Sequential mutations in a designed minibinder against a DUF6894 domain-containing protein from unclassified Devosia

One arginine on the target's long helix gives this site its character: it stands among greasy side chains, so a partner must meet both a positive charge and the oily surface around it. The target is a DUF6894 domain-containing protein from unclassified Devosia; the binder is a 79-residue minibinder. The structures and the binding outcomes described here alike come from a structure prediction model, and none has been measured.

Target sequence: MPIYFFDIRDDQGLHRDDTGLEFPDLQTAVQEARRTLAEMNRDALAHGGDQGLEILVRDHGEGPVRLSLSLTTENLDGRGR
Starting binder sequence: SSYKITVPPSVEILNPEPAGGFNAIEQLILLYEDVIDFLQEFYDYYADSEDEDDKNFRAALQEAMNTLKAEKEEVEKQN

This is the structural model for those sequences.
Amino acid sequence: MPIYFFDIRDDQGLHRDDTGLEFPDLQTAVQEARRTLAEMNRDALAHGGDQGLEILVRDHGEGPVRLSLSLTTENLDGRGR
Amino acid sequence: SSYKITVPPSVEILNPEPAGGFNAIEQLILLYEDVIDFLQEFYDYYADSEDEDDKNFRAALQEAMNTLKAEKEEVEKQN
Repeated sequence: MPIYFFDIRDDQGLHRDDTGLEFPDLQTAVQEARRTLAEMNRDALAHGGDQGLEILVRDHGEGPVRLSLSLTTENLDGRGR
Repeated sequence: SSYKITVPPSVEILNPEPAGGFNAIEQLILLYEDVIDFLQEFYDYYADSEDEDDKNFRAALQEAMNTLKAEKEEVEKQN
């Protein structure tokens, strides 16, 4: 199976994936990235924080797909949820 | 006071174009659905709270879900 790499950009910076994971195709790899992105934003909301996240899905030679979610909350007194 | 939550999704194909069988619009629709689903979970958690801050948060969740549903419908017209 092809190996896909998942680079993550968050509020701390760019985190390159040097390991990778095996998936049968790009569609399946992107499905996993989509689940991860949603879960990370859900966790940020649970802790009352903002989170900008991008996941770049790439293989050895194929062009990447970028997924992003940007969680923003306004008019908060600093309390978490 | 106003309380606002925004979570704009994006799926973007970068160069070079992926092999056939990948549908970025379909993945974007699914991403919208995932976000709406987790916002609904938070909404349900606070659904019966009488606390004023929780009511404001719940209203913001509903407004965010309404916006995302409308945006998803527009994306679906393109698919």

The arginine is target Arg34. In the starting design, binder helix 1 lies against it, with Asp34 forming a salt bridge and Leu30 and Leu31 resting on its side chain. Elsewhere, the binder's two short strands form backbone hydrogen bonds with the target strand that runs from about Val65 to Asn75. Each trial below is compared with the best design so far, called the reference.

Trial 1 combines L30P + L31D + F57Y. In the reference, binder Leu30 covers target Arg34, Leu31 touches Arg34, Leu37 and Leu69, and Phe57 on helix 2 meets Leu45 and Arg81. Predicted binding is far weaker, and the reference stands. The model no longer settles on a placement for the binder. Proline tends to break helices, which may contribute, but the three mutations cannot be separated.

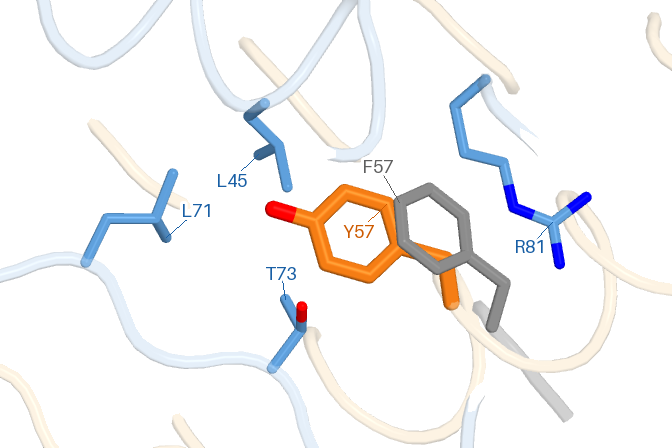
Close-up of F57Y, with the variant laid onto the earlier design's pose; the old side chain is gray, the new one orange, and target residues Leu45, Leu71, Thr73 and Arg81 are blue. Each close-up shows one of several predicted models, with close polar atoms joined by dashes; the description keeps to bonds found in a majority of the models.

Trial 2 tests E12K. Binder Glu12, on strand 2, shares a backbone hydrogen bond with target Arg66 and adds a salt bridge to it. Predicted affinity is essentially unchanged, so the reference is kept. Lys12 retains the backbone bond but loses the salt bridge, as expected when two positive charges meet. The salt bridge therefore seems to add little here.

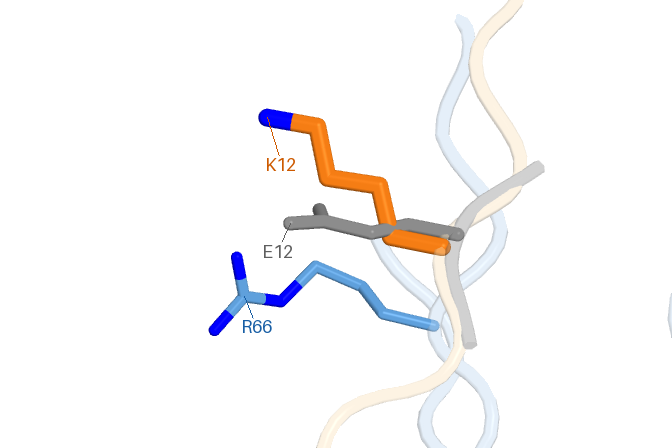
Close-up of E12K beside target Arg66.

Trial 3 places proline in strand 1 with K4P. Binder Lys4 pairs with target Glu74 through a backbone hydrogen bond. The result is a very large predicted loss, and the reference is retained. No reliable placement emerges. Proline has no backbone N-H, so it probably disturbs the strand pairing.

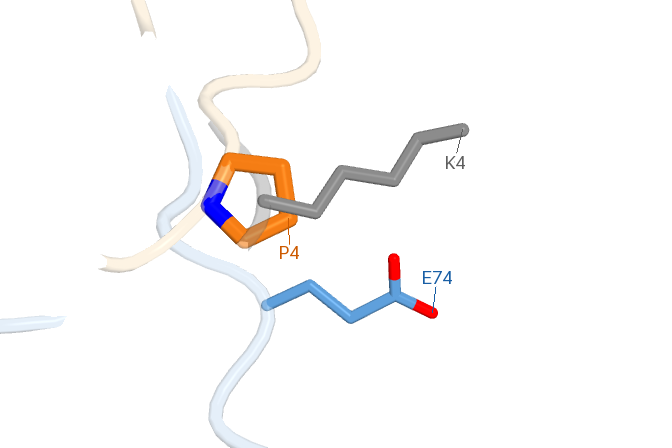
Close-up of K4P near target Glu74.

Trial 4 joins S1K + V7E + L14F. Binder Ser1 only grazes target Asn75, Val7 rests on Leu69, and Leu14 contacts Pro64 and Arg66 while forming a backbone hydrogen bond with Pro64. Predicted affinity falls, and the reference does not change. Phe14 keeps its contacts and adds Leu56, whereas Glu7 shifts from Leu69 to Ser70. An acid suits an oily leucine poorly, which may matter, though the trio hides each mutation's share.

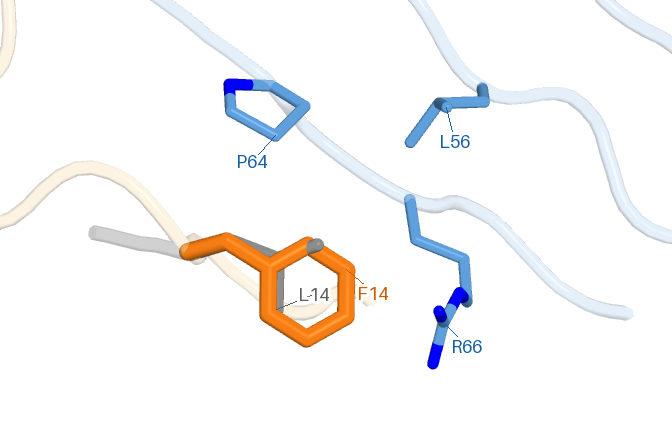
Close-up of L14F with target Leu56, Pro64 and Arg66.

Trial 5 is N23D, in the loop before helix 1, where binder Asn23 makes only slight contact with target Gln27. There is no appreciable change in predicted binding, and the reference remains in place. Asp23 has no lasting contact with the target, so little appears to depend on the original one.

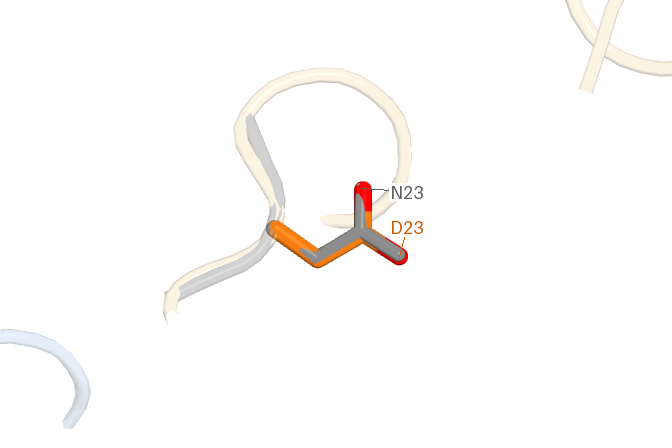
Close-up of N23D, with no target residue close enough to be drawn.

Trial 6 brings together P16L + L31F + F38H. Binder Pro16 touches target Glu62; Leu31 covers Arg34, Leu37 and Leu69; Phe38 spans Ala38, Asn41, Arg42 and Leu45. Predicted affinity stays level, and the reference holds. Phe31 still covers Arg34 and Leu37 and now reaches Leu67 through Leu69. The His38 side chain bonds to the backbone of Ala38 but no longer reaches Asn41 or Leu45, while Leu16 loses its steady contact. Gains and losses may offset one another.

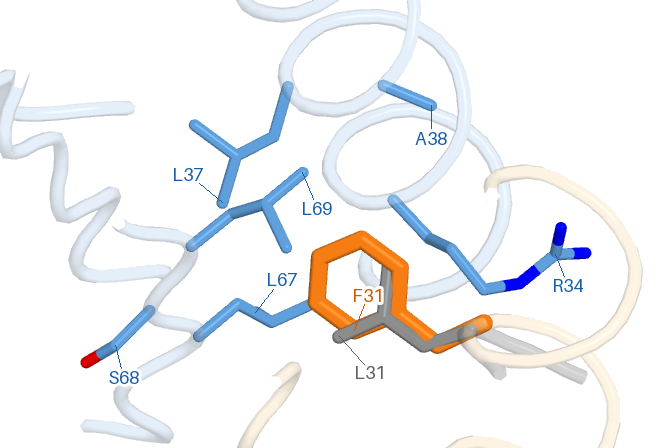
Close-up of L31F with target Arg34, Leu37, Ala38, Leu67, Ser68 and Leu69.

Trial 7 examines Y3L. Binder Tyr3, on strand 1, lies against target Leu76. Predicted binding is about as strong as before, and the reference stays. Leu3 merely brushes Thr73, suggesting that the tyrosine's contact is not essential.

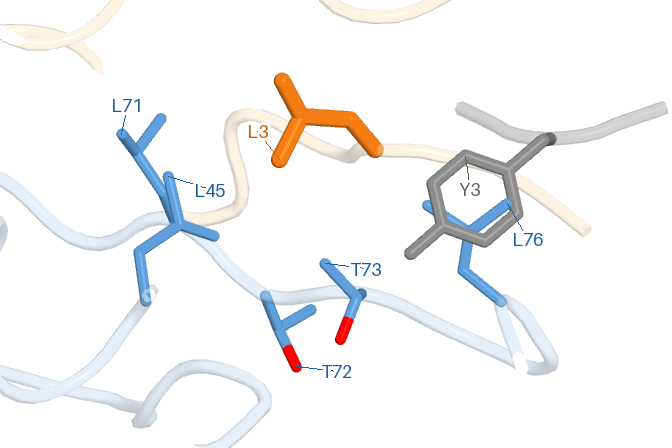
Close-up of Y3L, with the old binder laid onto the new pose, near target Leu45, Leu71, Thr72, Thr73 and Leu76.

Trial 8 isolates position 31 with L31R, replacing the binder leucine that touches target Arg34, Leu37 and Leu69. Predicted affinity is far lower; the reference is unaltered. The binder's placement becomes uncertain. A charged side chain is probably costly against this greasy patch, a reading that also fits the aspartate in trial 1.

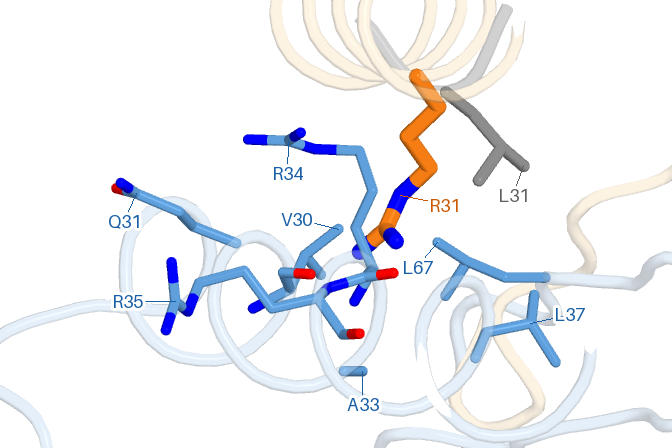
Close-up of L31R, with the variant laid onto the earlier design's pose, near target residues including Arg34, Leu37 and Leu67.

Trial 9 combines I5N + I13Y + L30Y. Binder Ile5 lies close to target Leu71, Thr72 and Thr73, Ile13 lightly meets Pro64, and Leu30 covers Arg34. A severe predicted loss follows, and the reference is kept. The model finds no dependable pose. Polar asparagine is a poor substitute for isoleucine near Leu71, but no single mutation can be blamed.

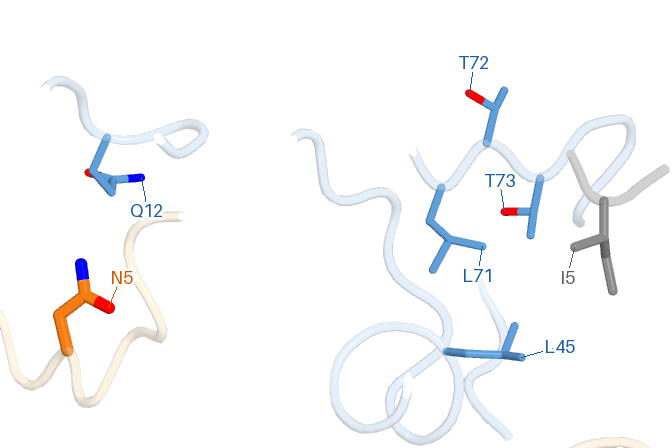
Close-up of I5N, with the variant laid onto the earlier design's pose, near target Gln12, Leu45, Leu71, Thr72 and Thr73.

Trial 10 returns to position 23 with N23M, again replacing the binder asparagine that lightly meets target Gln27. Predicted binding is far weaker, and the reference persists. The model cannot place this variant with confidence. The old residue's slight contact does not explain so large an effect.

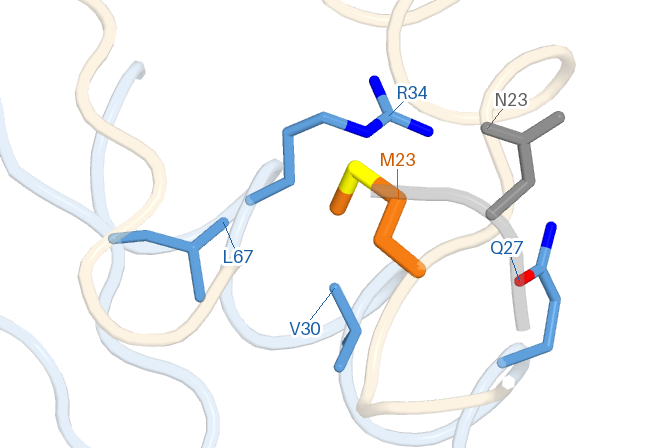
Close-up of N23M, with the variant laid onto the earlier design's pose, near target Gln27, Val30, Arg34 and Leu67.

Trial 11 is K4R, at the strand position whose backbone pairs with target Glu74. Predicted affinity rises, and K4R is carried forward in the new reference. Arg4 keeps the backbone bond, forms a salt bridge with Glu74 and rests on Leu76. The added charge pairing is a likely reason, although binder Pro18 loses its contact with Leu26.

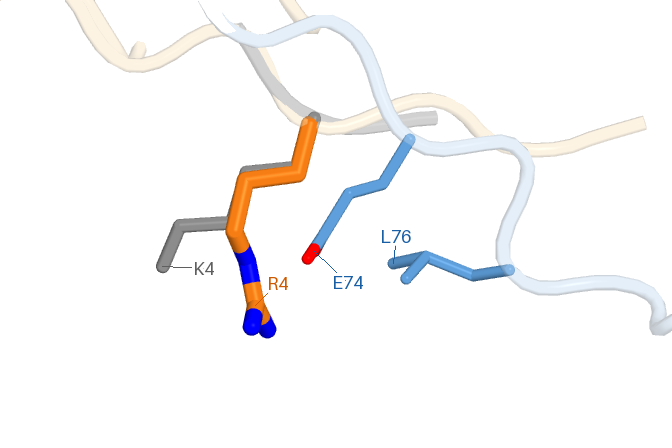
Close-up of K4R with target Glu74 and Leu76.

Trial 12 applies Y3F + I5V + F22Y to the K4R reference. Binder Tyr3 and Ile5 make light contacts along target Leu71 to Leu76, Ile5 also nearing Leu45, while Phe22 nestles among Leu26, Gln27, Val30 and Val65. A very large predicted loss results, leaving the reference as it was. The binding pose is lost. Tyrosine's added hydroxyl may fit poorly in Phe22's mostly greasy surroundings, but the mutations are not separated.

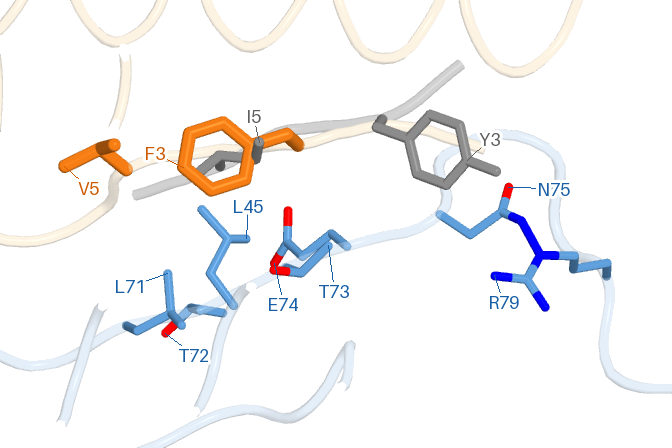
Close-up of Y3F and I5V, with the variant laid onto the earlier design's pose, near target residues including Leu45, Leu71, Thr73 and Glu74.

Trial 13 tests P18A, in a loop where the reference proline has no stable target contact. Predicted affinity is practically the same, and the reference is not replaced. Ala18 touches Glu62, a small contact that seems to bring no clear benefit.

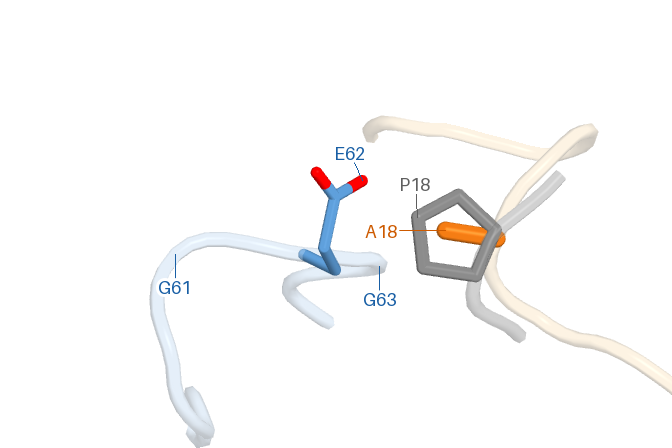
Close-up of P18A near target Gly61, Glu62 and Gly63.

Trial 14 unites S2H + V7M + F38V. Binder Ser2 touches target Leu76 and makes backbone hydrogen bonds with Leu76 and Asp77; Val7 meets Leu69 and Leu71; Phe38 covers Ala38, Asn41, Arg42 and Leu45. Predicted binding is stronger, so all three mutations join the reference. His2 keeps both backbone bonds and adds a side-chain one to Asp77, Met7 also reaches Leu45, and Val38 retains only Arg42. Methionine's longer greasy side chain may help, but the gain belongs to the set.

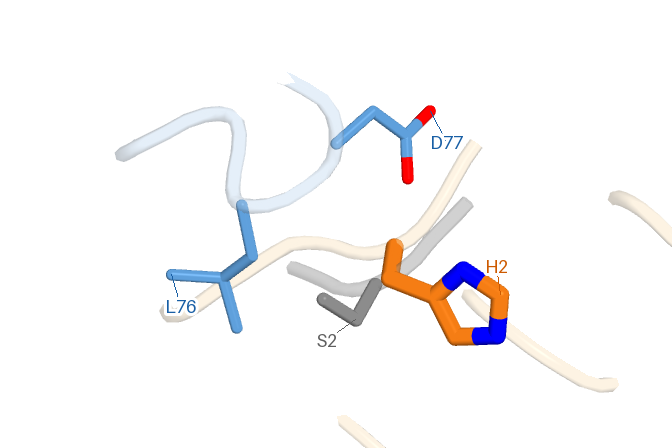
Close-up of S2H with target Leu76 and Asp77.

Trial 15 adds E12D + L14I + F22D. Binder Glu12 holds target Arg66 by backbone bond and salt bridge, Leu14 touches Gly63, Pro64 and Arg66, and Phe22 fills the area around Leu26, Gln27, Val30 and Val65. Predicted affinity drops severely, and the reference remains. Asp12 preserves both bonds and Ile14 keeps its backbone bond, but Asp22 has no steady contact. Losing the aromatic side chain is the likeliest cause, though not an isolated one.

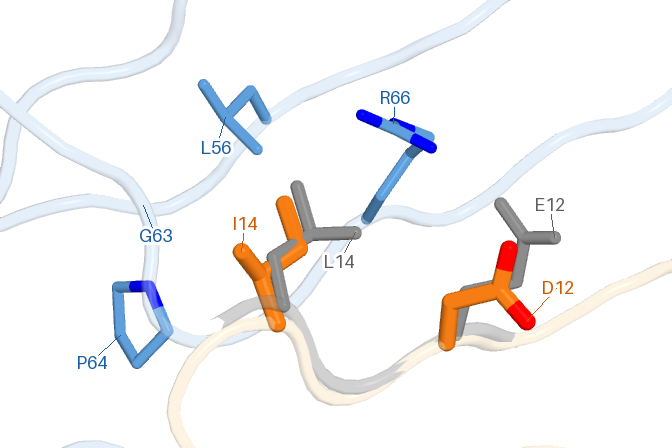
Close-up of L14I and E12D with target Leu56, Gly63, Pro64 and Arg66.

Trial 16 trims helix 1 with V35A, where binder Val35 lies on target Leu69. A predicted gain follows, and V35A enters the reference. Ala35 still touches Leu69. Nearby, Met7 exchanges Leu45 for Asn41, Pro9 gains Leu69 and Val11 gains Leu67, while Pro8 and Leu31 each lose a contact. The smaller side chain may let its neighbors settle differently; the mixed contacts offer no firmer explanation.

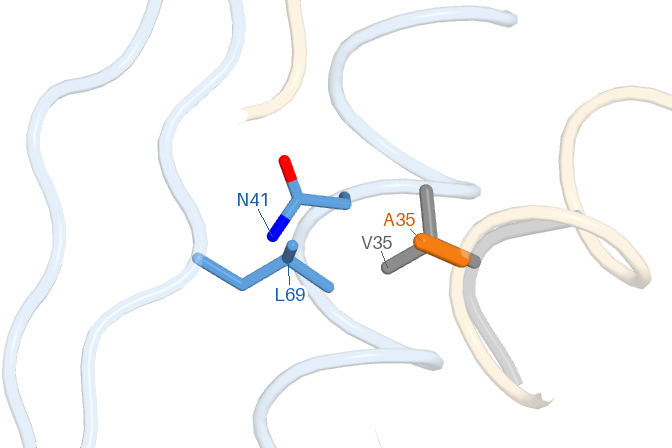
Close-up of V35A with target Asn41 and Leu69.

Trial 17 is V38D, replacing the binder valine that touches target Ala38 and Arg42. Predicted binding is weaker, and the reference is unchanged. Asp38 gains a salt bridge with Arg42 and a hydrogen bond to Asn41, yet leaves Ala38, and Leu31 loses Leu69. The cost of taking a charge out of water may outweigh the new polar contacts.

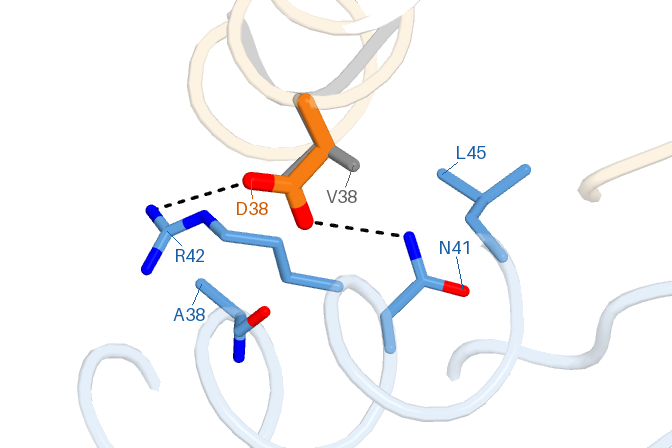
Close-up of V38D with target Ala38, Asn41, Arg42 and Leu45.

The overall best design is therefore the trial 16 variant, which carries S2H + K4R + V7M + V35A + F38V. Its predicted affinity is far higher than that of the starting design, and the model is confident in its interface.

Final binder sequence: SHYRITMPPSVEILNPEPAGGFNAIEQLILLYEDAIDVLQEFYDYYADSEDEDDKNFRAALQEAMNTLKAEKEEVEKQN

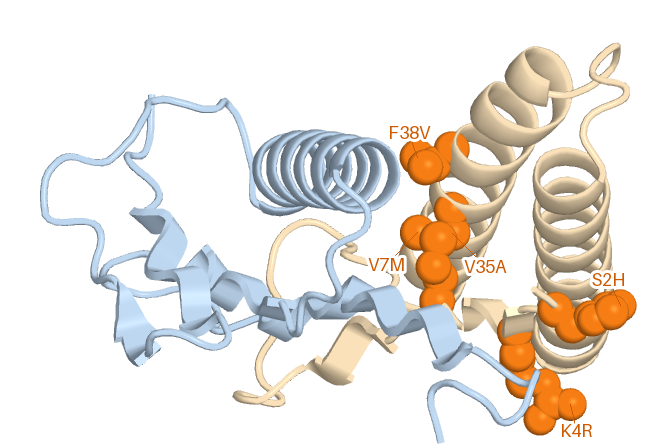
The whole final complex, with the target pale blue, the binder pale orange, and the side chains that differ from the start shown as orange spheres.

Taken together, the predictions favor a binder that pairs its strands with the target's exposed strand and lays a largely greasy helix face across Arg34 and Leu69. At binder position 4, they favor arginine, which can reach Glu74, and disfavor proline. At position 31, a greasy side chain is favored: arginine alone is very costly, aspartate fails in a group, and phenylalanine is tolerated in one. Position 35 favors small alanine over valine. Position 38 favors valine over aspartate, despite the acid's bonds to the target. Position 22 appears to need phenylalanine, and position 7 a greasy residue such as methionine, but both rest on combined mutations. Position 23 accepts asparagine or aspartate but not methionine, for reasons the contacts leave unclear. Position 12 can lose its salt bridge at little predicted cost while its backbone bond remains. Binder Asp34 and Glu41, which pair with target Arg34 and Arg42, are never varied, so their importance is untested. Above all, the predictions advise against placing charge on the greasy patch or proline in the pairing strand.